Designing a minibinder against a PAS domain-containing protein

The target is a PAS domain-containing protein from Hyphomicrobiales.

Target sequence: MKQQVSKELHDYWSSLKGARLAPERNDIDLTAIRHLLANVFILQIDRSGRYPLEMCGTRINAFQRADQKGRCFLEFWDDADRAAIVAAISTVSDETRPVVVGARSGAGDLPRLDVELLLLPLRHFGKTHSLALGALTPVNEPDWLGRRNAPALHVNSMRVIDGAARGAPALVVHEGGRRAGVGF

Starting minibinder sequence: MKKKKTKEEKEFDELLDIFLDYYDNGDMEKAKEYLKKKQEIAAKYGIEKDLASFLKYFYDDMKEELKEQQ

Predicted complex (target, then binder):
Amino acid sequence: MKQQVSKELHDYWSSLKGARLAPERNDIDLTAIRHLLANVFILQIDRSGRYPLEMCGTRINAFQRADQKGRCFLEFWDDADRAAIVAAISTVSDETRPVVVGARSGAGDLPRLDVELLLLPLRHFGKTHSLALGALTPVNEPDWLGRRNAPALHVNSMRVIDGAARGAPALVVHEGGRRAGVGF
Amino acid sequence: MKKKKTKEEKEFDELLDIFLDYYDNGDMEKAKEYLKKKQEIAAKYGIEKDLASFLKYFYDDMKEELKEQQ
Repeated sequence: MKQQVSKELHDYWSSLKGARLAPERNDIDLTAIRHLLANVFILQIDRSGRYPLEMCGTRINAFQRADQKGRCFLEFWDDADRAAIVAAISTVSDETRPVVVGARSGAGDLPRLDVELLLLPLRHFGKTHSLALGALTPVNEPDWLGRRNAPALHVNSMRVIDGAARGAPALVVHEGGRRAGVGF
Repeated sequence: MKKKKTKEEKEFDELLDIFLDYYDNGDMEKAKEYLKKKQEIAAKYGIEKDLASFLKYFYDDMKEELKEQQ
């Protein structure tokens, strides 16, 4: 991860979840991350495959100069890249693992806009669907952003993030050893 | 005068009413915490629009969850 918004959101999420695989949505203290919210969104993940934005910040709305709440997340992406985004969402929901995507927008006479997407697993108590806590952050800010609608996003890179990295295994312990009498 | 509430001020008032519903249901810690946060948000009003929108989203969803648990 390279963008400060993504790093701060990931650090907050990691601290909030503690030893669990993901935090509950209602665990989030919005005041603690208020400085990130302009680039933050909440994504609904269910078997319908629509992935609507349940909520998103004003800088995400600025990509299309309109409120994006309720919109299908796949509509931000070029048709050729949608399968990759579905795979990223499935990694988040089915494996409970964060994903970072590097992407770009702009074509023809528009200077390129590079963006970073972060998707973090988020649980939703009492519901049969899950959520993702996400951030979508410009890496650069071309002068057209906010004055023209952004063209569809294209995936440049995708990476799963393992928060524990150092392998704190639960290794071991006692188990019935093969050597009789070794005991515990 | 013309000091009508803006859309954001109306949303803050609605959030206060929703948090008072939590207060009436006995969640005093959340009720006190959100009242204090709302006062701080009002002081930072021009730059905290996103916070108000996310707070409303969370509260609307919490009210729906409470109905479903009936």

All structures and binding effects described here are computed predictions, and none has been measured.

1. D50T+F58M is predicted to bind more weakly than the starting design, which serves as the first template. Both swaps sit in the binder's third helix, where one removes a negative charge and the other trades an aromatic ring for a flexible chain. Neither sequence settles into a reliable position on the target, so there are no trustworthy contacts to compare. The template stays.

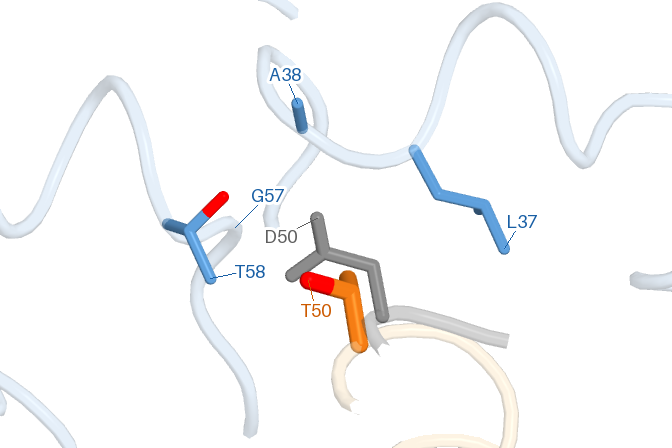
D50T near target Leu37, Ala38, Gly57 and Thr58, with the old side chain in gray, the new one in orange and target residues in blue. Dashes in these pictures mark polar contacts in a single prediction; the discussion ignores those that don't recur across predictions.

2. With L51N+Y57R, predicted affinity is lower. A leucine and a tyrosine on the third helix give way to a polar amide and a positive charge. Hydrophobic and aromatic side chains often supply the buried surface of an interface, so losing them could be costly, but with no dependable model of either complex this is only a guess. Both swaps are dropped.

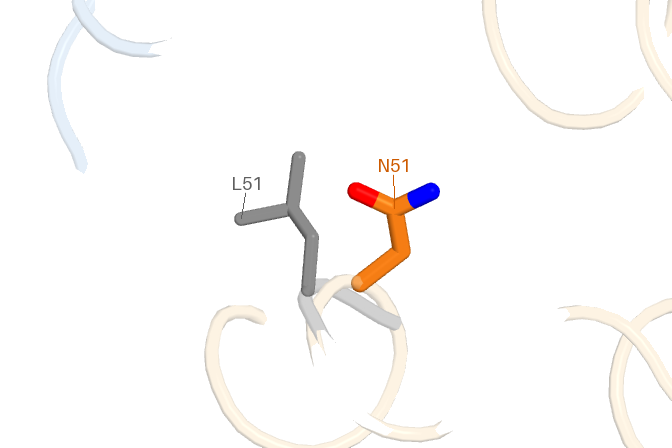
L51N, with the old binder laid onto the new pose and no target residue near enough to draw.

3. D61Q+M62K+E65R is expected to reduce affinity. Toward the end of the third helix, these swaps remove two acids and add two bases, a substantial shift in charge. The binder's placement remains uncertain and offers no explanation, so the starting sequence continues as the template.

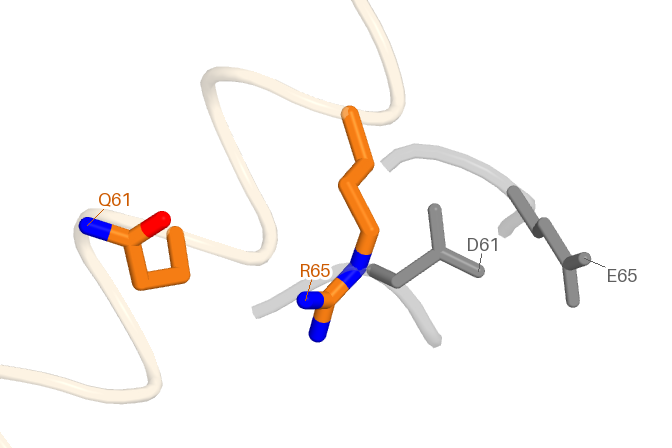
E65R and D61Q, with the old binder overlaid on the new pose and no target residue within drawing range.

4. For E48Q+Y57W+F58V+E65V, predicted binding is reduced. The design neutralizes binder Glu48, in the loop before the third helix, and reshapes the helix with a larger ring at 57 and branched valines at 58 and 65. Valine is a relatively poor helix former, which might matter. Still, no credible docking emerges, the four effects cannot be separated, and none of the swaps is kept.

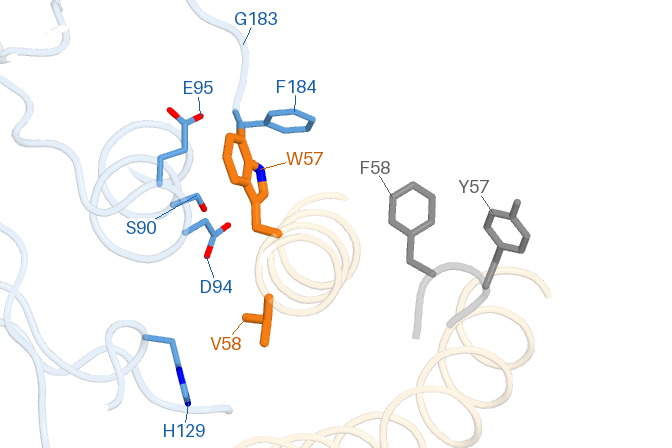
Y57W and F58V with target Ser90, Asp94, Glu95, His129, Gly183 and Phe184, the old binder laid onto the new pose.

5. Predicted affinity falls with F54Q+D61M+M62I. The middle of the third helix loses an aromatic ring to a polar glutamine, while position 61 becomes hydrophobic and position 62 gains a branched side chain. The model again cannot place the binder with any certainty, leaving the cause open and the template as it was.

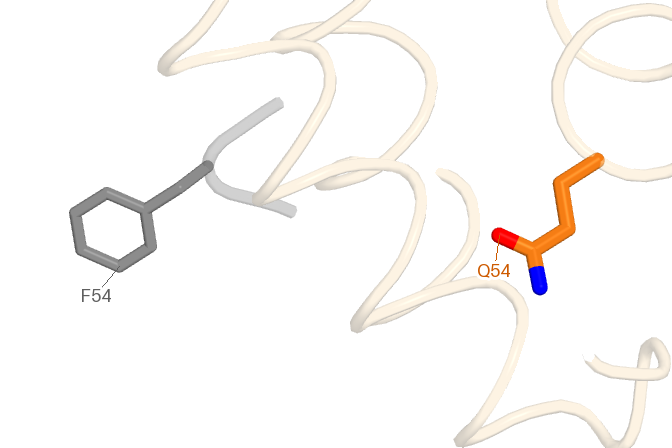
F54Q, with the old binder superimposed on the new pose and no target residue close enough to show.

6. F54W+D61L is predicted to bind more tightly. Where the template has no well-defined interface, the third helix now rests on a specific patch. Binder Trp54 nestles among target Leu30, Leu37, Val40, Phe41, Ile42, Met55 and Cys56, and hydrogen bonds to the backbone of Leu37. Two turns along, binder Leu61 lies against target Arg25.

Tryptophan plausibly suits this pocket because it offers a broad nonpolar surface plus a ring NH that can donate a hydrogen bond, which phenylalanine lacks. Leucine, for its part, can pack along the hydrocarbon stretch of an arginine. The swaps arrive together and share the credit, and this design becomes the template.

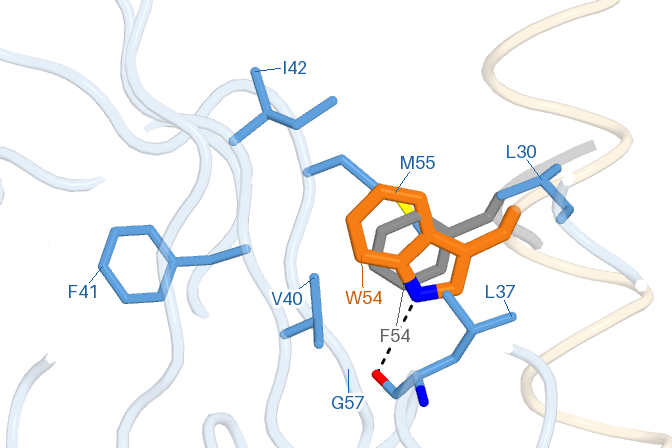
F54W among target Leu30, Leu37, Val40, Phe41, Ile42, Met55 and Gly57.

7. With D21E+Y23F+S53M, predicted affinity rises sharply. Positions 21 and 23, in the binder's first helix, make no lasting contact with the target before or after. On the third helix, the small Ser53 only grazes target Met55, whereas Met53 packs against both Met55 and Thr58. The longer, nonpolar chain probably extends the buried patch beside the tryptophan.

A salt bridge also appears between the binder's unchanged Asp13 and target Arg34, so the gain may reach beyond one side chain. All three swaps go into the template.

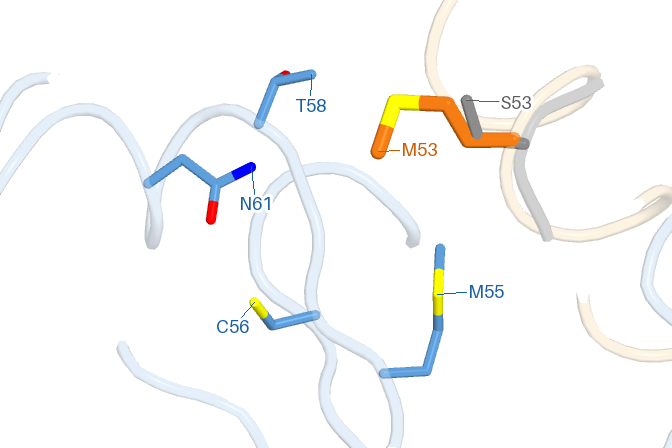
S53M beside target Met55, Cys56, Thr58 and Asn61.

8. D24N+E65R is expected to enhance affinity. Binder position 24, in the first helix, stays clear of the target as either residue. Glu65 lightly brushes target Arg25, Asn26 and His124, and its arginine replacement brushes only Asn26, so the contacts do not explain the gain. E65R also features in design 3, where predicted affinity drops, but with different partners and on a template without a settled interface. Both swaps are carried forward.

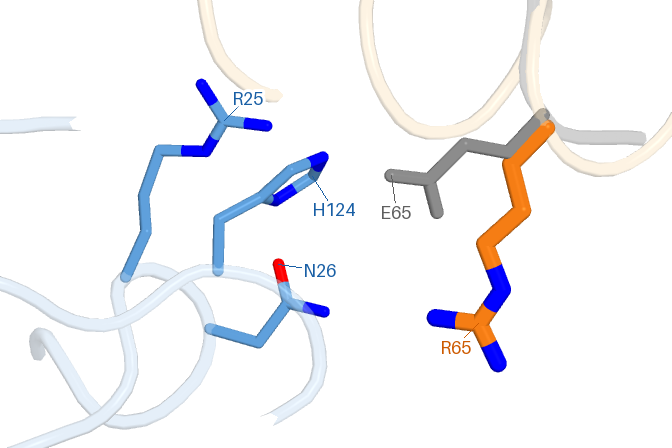
E65R near target Arg25, Asn26 and His124.

9. E48Y+L51A is predicted to bind much more weakly. In the template, binder Glu48 forms a salt bridge with target Arg34, and binder Leu51 fits against target Leu30, Arg34 and Leu37. Tyr48 still hydrogen bonds to Arg34 and packs against it, but has no charge to pair with it. Ala51 is too short to do more than skim Leu37. In addition, binder Lys5 now comes close to Arg34, putting two positive charges together.

Lost packing and less favorable electrostatics are both likely contributors, and the template is retained.

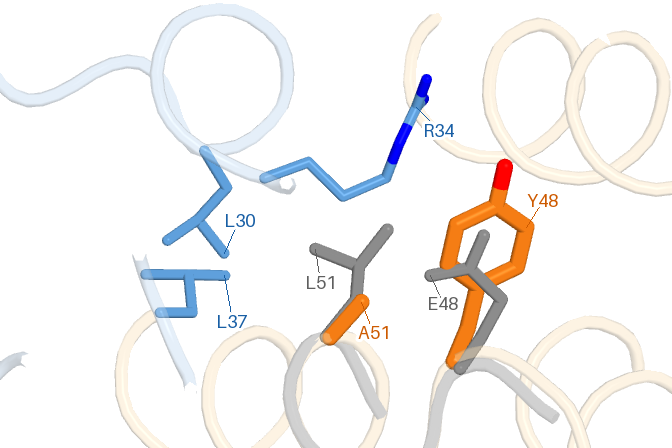
L51A and E48Y with target Leu30, Arg34 and Leu37.

10. Predicted binding is reduced by M1N+E48D. The binder's first residue has no regular contact with the target in either form. Asp48 keeps the salt bridge to target Arg34, and binder Leu16 even picks up packing against target Thr31. Aspartate is one carbon shorter than glutamate and might hold the bridge in a less comfortable geometry, but the contacts themselves show no loss. Neither swap is adopted.

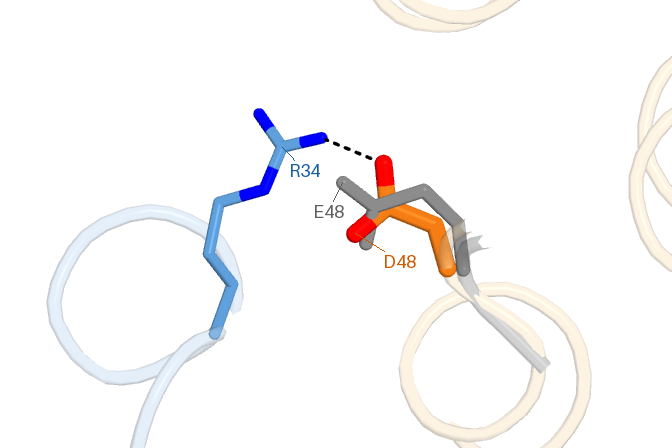
E48D next to target Arg34.

11. For E48D+D50Y+L51D+W54I, predicted affinity is far lower. The binder no longer has a reliable position on the target. In the template, binder Asp50 packs against target Leu37, Ala38 and Thr58 and hydrogen bonds to both the side chain and backbone of Thr58, an arrangement that a bulky tyrosine is unlikely to reproduce.

Meanwhile, L51D puts a charge where leucine meets a largely hydrophobic surface, and W54I removes both the large ring and its hydrogen bond to target Leu37. Any of these could be damaging, as could the shorter acid at 48. The template stands.

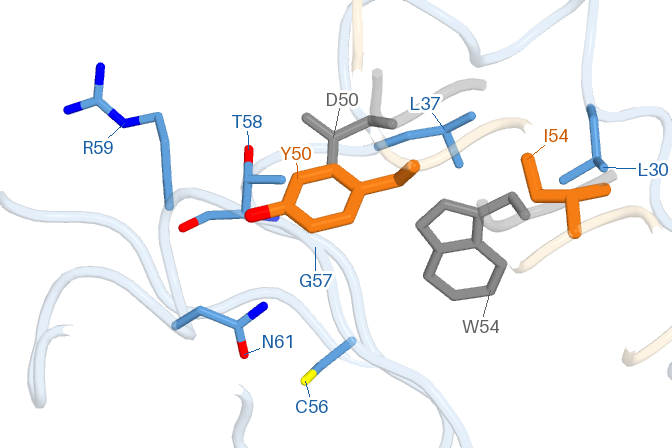
W54I and D50Y with target Leu30, Leu37, Cys56, Gly57, Thr58, Arg59 and Asn61, the variant laid onto the template's pose.

12. With M1N+L51M+Y59F, predicted binding is essentially unchanged. Binder positions 1 and 59 stay out of steady contact with the target. Met51 keeps leucine's packing against target Leu30 and Arg34, and exchanges Leu37 for Thr31. Methionine is similar to leucine in size and hydrophobicity, so it appears able to do much the same job.

M1N causes no evident harm here, which tentatively points to E48D as the cost in design 10. With no gain on offer, the template does not change.

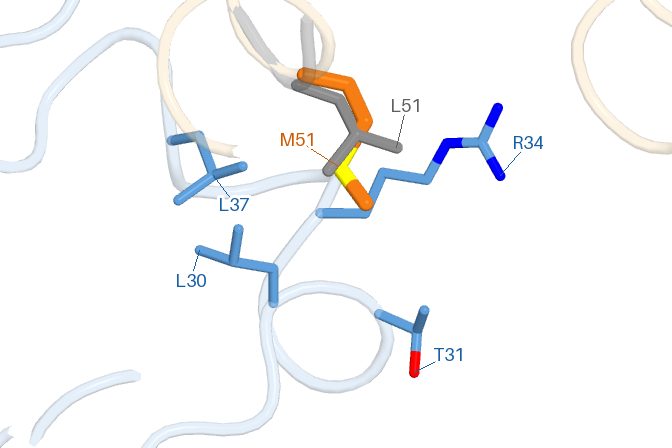
L51M with target Leu30, Thr31, Arg34 and Leu37.

13. Predicted affinity falls steeply with D17K+E48D. Once again Asp48 preserves the salt bridge to target Arg34, and binder position 17, in the first helix, has no persistent target contact before or after. The contacts therefore leave the drop unexplained.

It is larger than in design 10, which shares E48D, so the charge reversal at 17 may add a penalty. One possibility is that it makes the neighborhood of binder Asp13, one turn away, less attractive to Arg34. Both swaps are discarded.

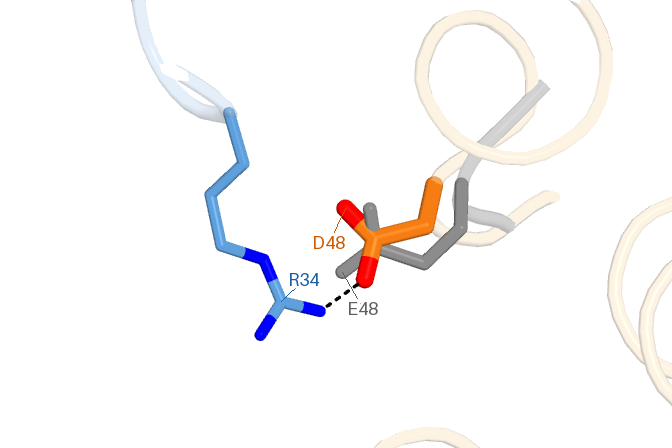
E48D and target Arg34.

14. D13E+W54M is expected to reduce affinity greatly. The model loses its well-defined interface. Lengthening binder Asp13 keeps its charge but could disturb its salt bridge with target Arg34. The more drastic swap is at 54, where methionine is hydrophobic but can match neither tryptophan's broad ring nor its hydrogen bond to the backbone of target Leu37.

Design 11 also replaces Trp54 and also loses its footing. Neither isolates that position, but together they suggest that hydrophobicity alone does not satisfy this pocket. The template keeps Asp13 and Trp54.

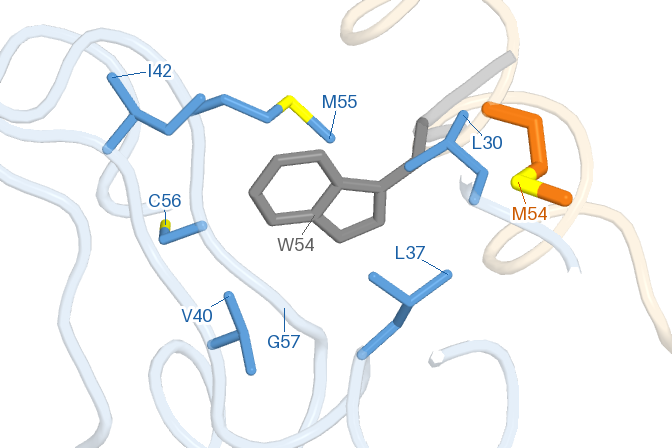
W54M among target Leu30, Leu37, Val40, Ile42, Met55, Cys56 and Gly57, the variant overlaid on the template's pose.

15. L20V+Y57F+F58L+L61G is predicted to bind far more weakly. Here too the binder's placement becomes uncertain. Binder Leu20 makes only glancing contact with target Thr31 in the template, but the other three residues together surround target Arg25. Binder Tyr57 hydrogen bonds to Arg25 and Glu54 and packs against both, along with Ile42 and Met55. Binder Phe58 covers Arg25, Ile28 and Leu30, and Leu61 adds its own contact with Arg25.

The swaps remove the tyrosine's hydroxyl, replace the ring at 58 with a smaller group, and leave a helix-destabilizing glycine at 61. They probably dismantle this end of the interface between them, and none is carried forward.

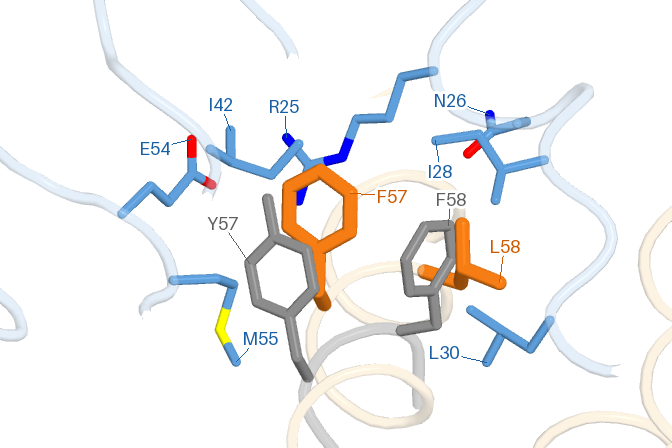
Y57F and F58L with target Arg25, Asn26, Ile28, Leu30, Ile42, Glu54 and Met55.

16. With F19H+L51M, predicted affinity is much lower. Met51 now packs only against target Leu30, giving up leucine's contacts with Arg34 and Leu37. Binder position 19, in the first helix, has no stable target contact as either residue.

Since L51M is tolerated in design 12, suspicion falls on F19H. A more polar histidine might disrupt packing within the binder and so alter how the third helix meets the target, though the contacts cannot confirm this. The template is kept.

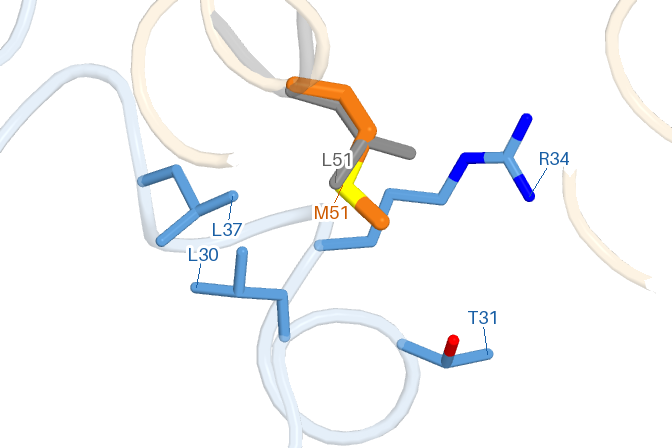
L51M alongside target Leu30, Thr31, Arg34 and Leu37.

17. For K4P+F12D+L51M+M62K, predicted binding is improved. Met51 packs against target Leu30, Arg34 and Leu37, just as leucine does. Binder positions 4 and 62 remain without steady target contacts, and position 12, in the first helix, only brushes Arg34 as either phenylalanine or aspartate.

No new contact accounts for the gain. Removing a lysine near the binder's N terminus and adding an acid beside Asp13 may make the region more welcoming to the positive Arg34. L51M has now accompanied an unchanged, a much lower and a higher predicted affinity, so it looks compatible with the site without being a clear benefit. All four swaps are kept.

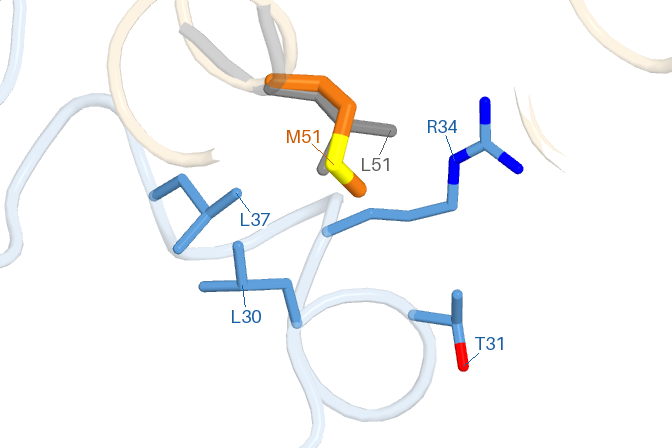
L51M near target Leu30, Thr31, Arg34 and Leu37.

Design 17 is the best overall, with a confidently modelled interface and a predicted affinity far above that of the start. It carries K4P+F12D+D21E+Y23F+D24N+L51M+S53M+F54W+D61L+M62K+E65R.

Final sequence: MKKPKTKEEKEDDELLDIFLEYFNNGDMEKAKEYLKKKQEIAAKYGIEKDMAMWLKYFYDLKKERLKEQQ

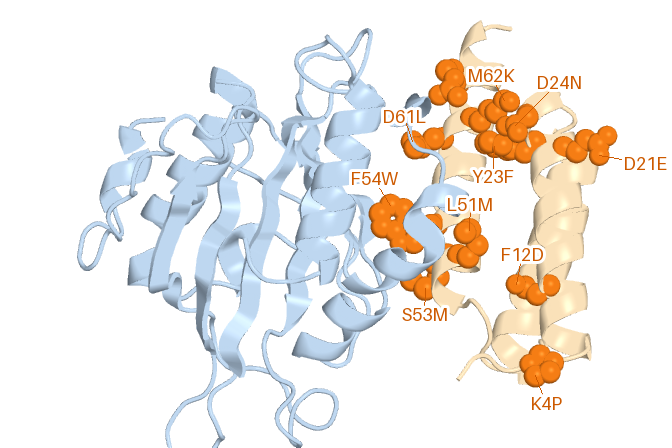
The whole final complex, with the target in pale blue, the binder in pale orange and side chains that differ from the start as orange spheres.

For this target, the predictions favor a helix laid across a hydrophobic patch, with polar partners around its rim. At the center they favor tryptophan at binder position 54, filling the pocket around target Leu30, Leu37, Ile42 and Met55 and hydrogen bonding to the Leu37 backbone. Medium-sized nonpolar side chains flank it: leucine or methionine at 51, methionine at 53, and leucine at 55, which rests on target Leu30.

Toward target Arg25, the favored set is tyrosine at 57, whose hydroxyl can engage Arg25 and Glu54, phenylalanine at 58 and leucine at 61. At the other end, binder Asp50 hydrogen bonds to target Thr58 while Lys49 packs against it. Target Arg34 is best served by acids, with aspartate at binder position 13 and glutamate at 48.

Because the swaps come in groups, the cautions are inferences. The predictions argue against replacing Trp54, placing a tiny or polar residue at 51, trimming the side chains around target Arg25, shortening or neutralizing Glu48, and bringing positive charge toward target Arg34. They also suggest care with binder Asp17 and Phe19, which make no steady contact with the target yet are swapped in designs with large predicted losses.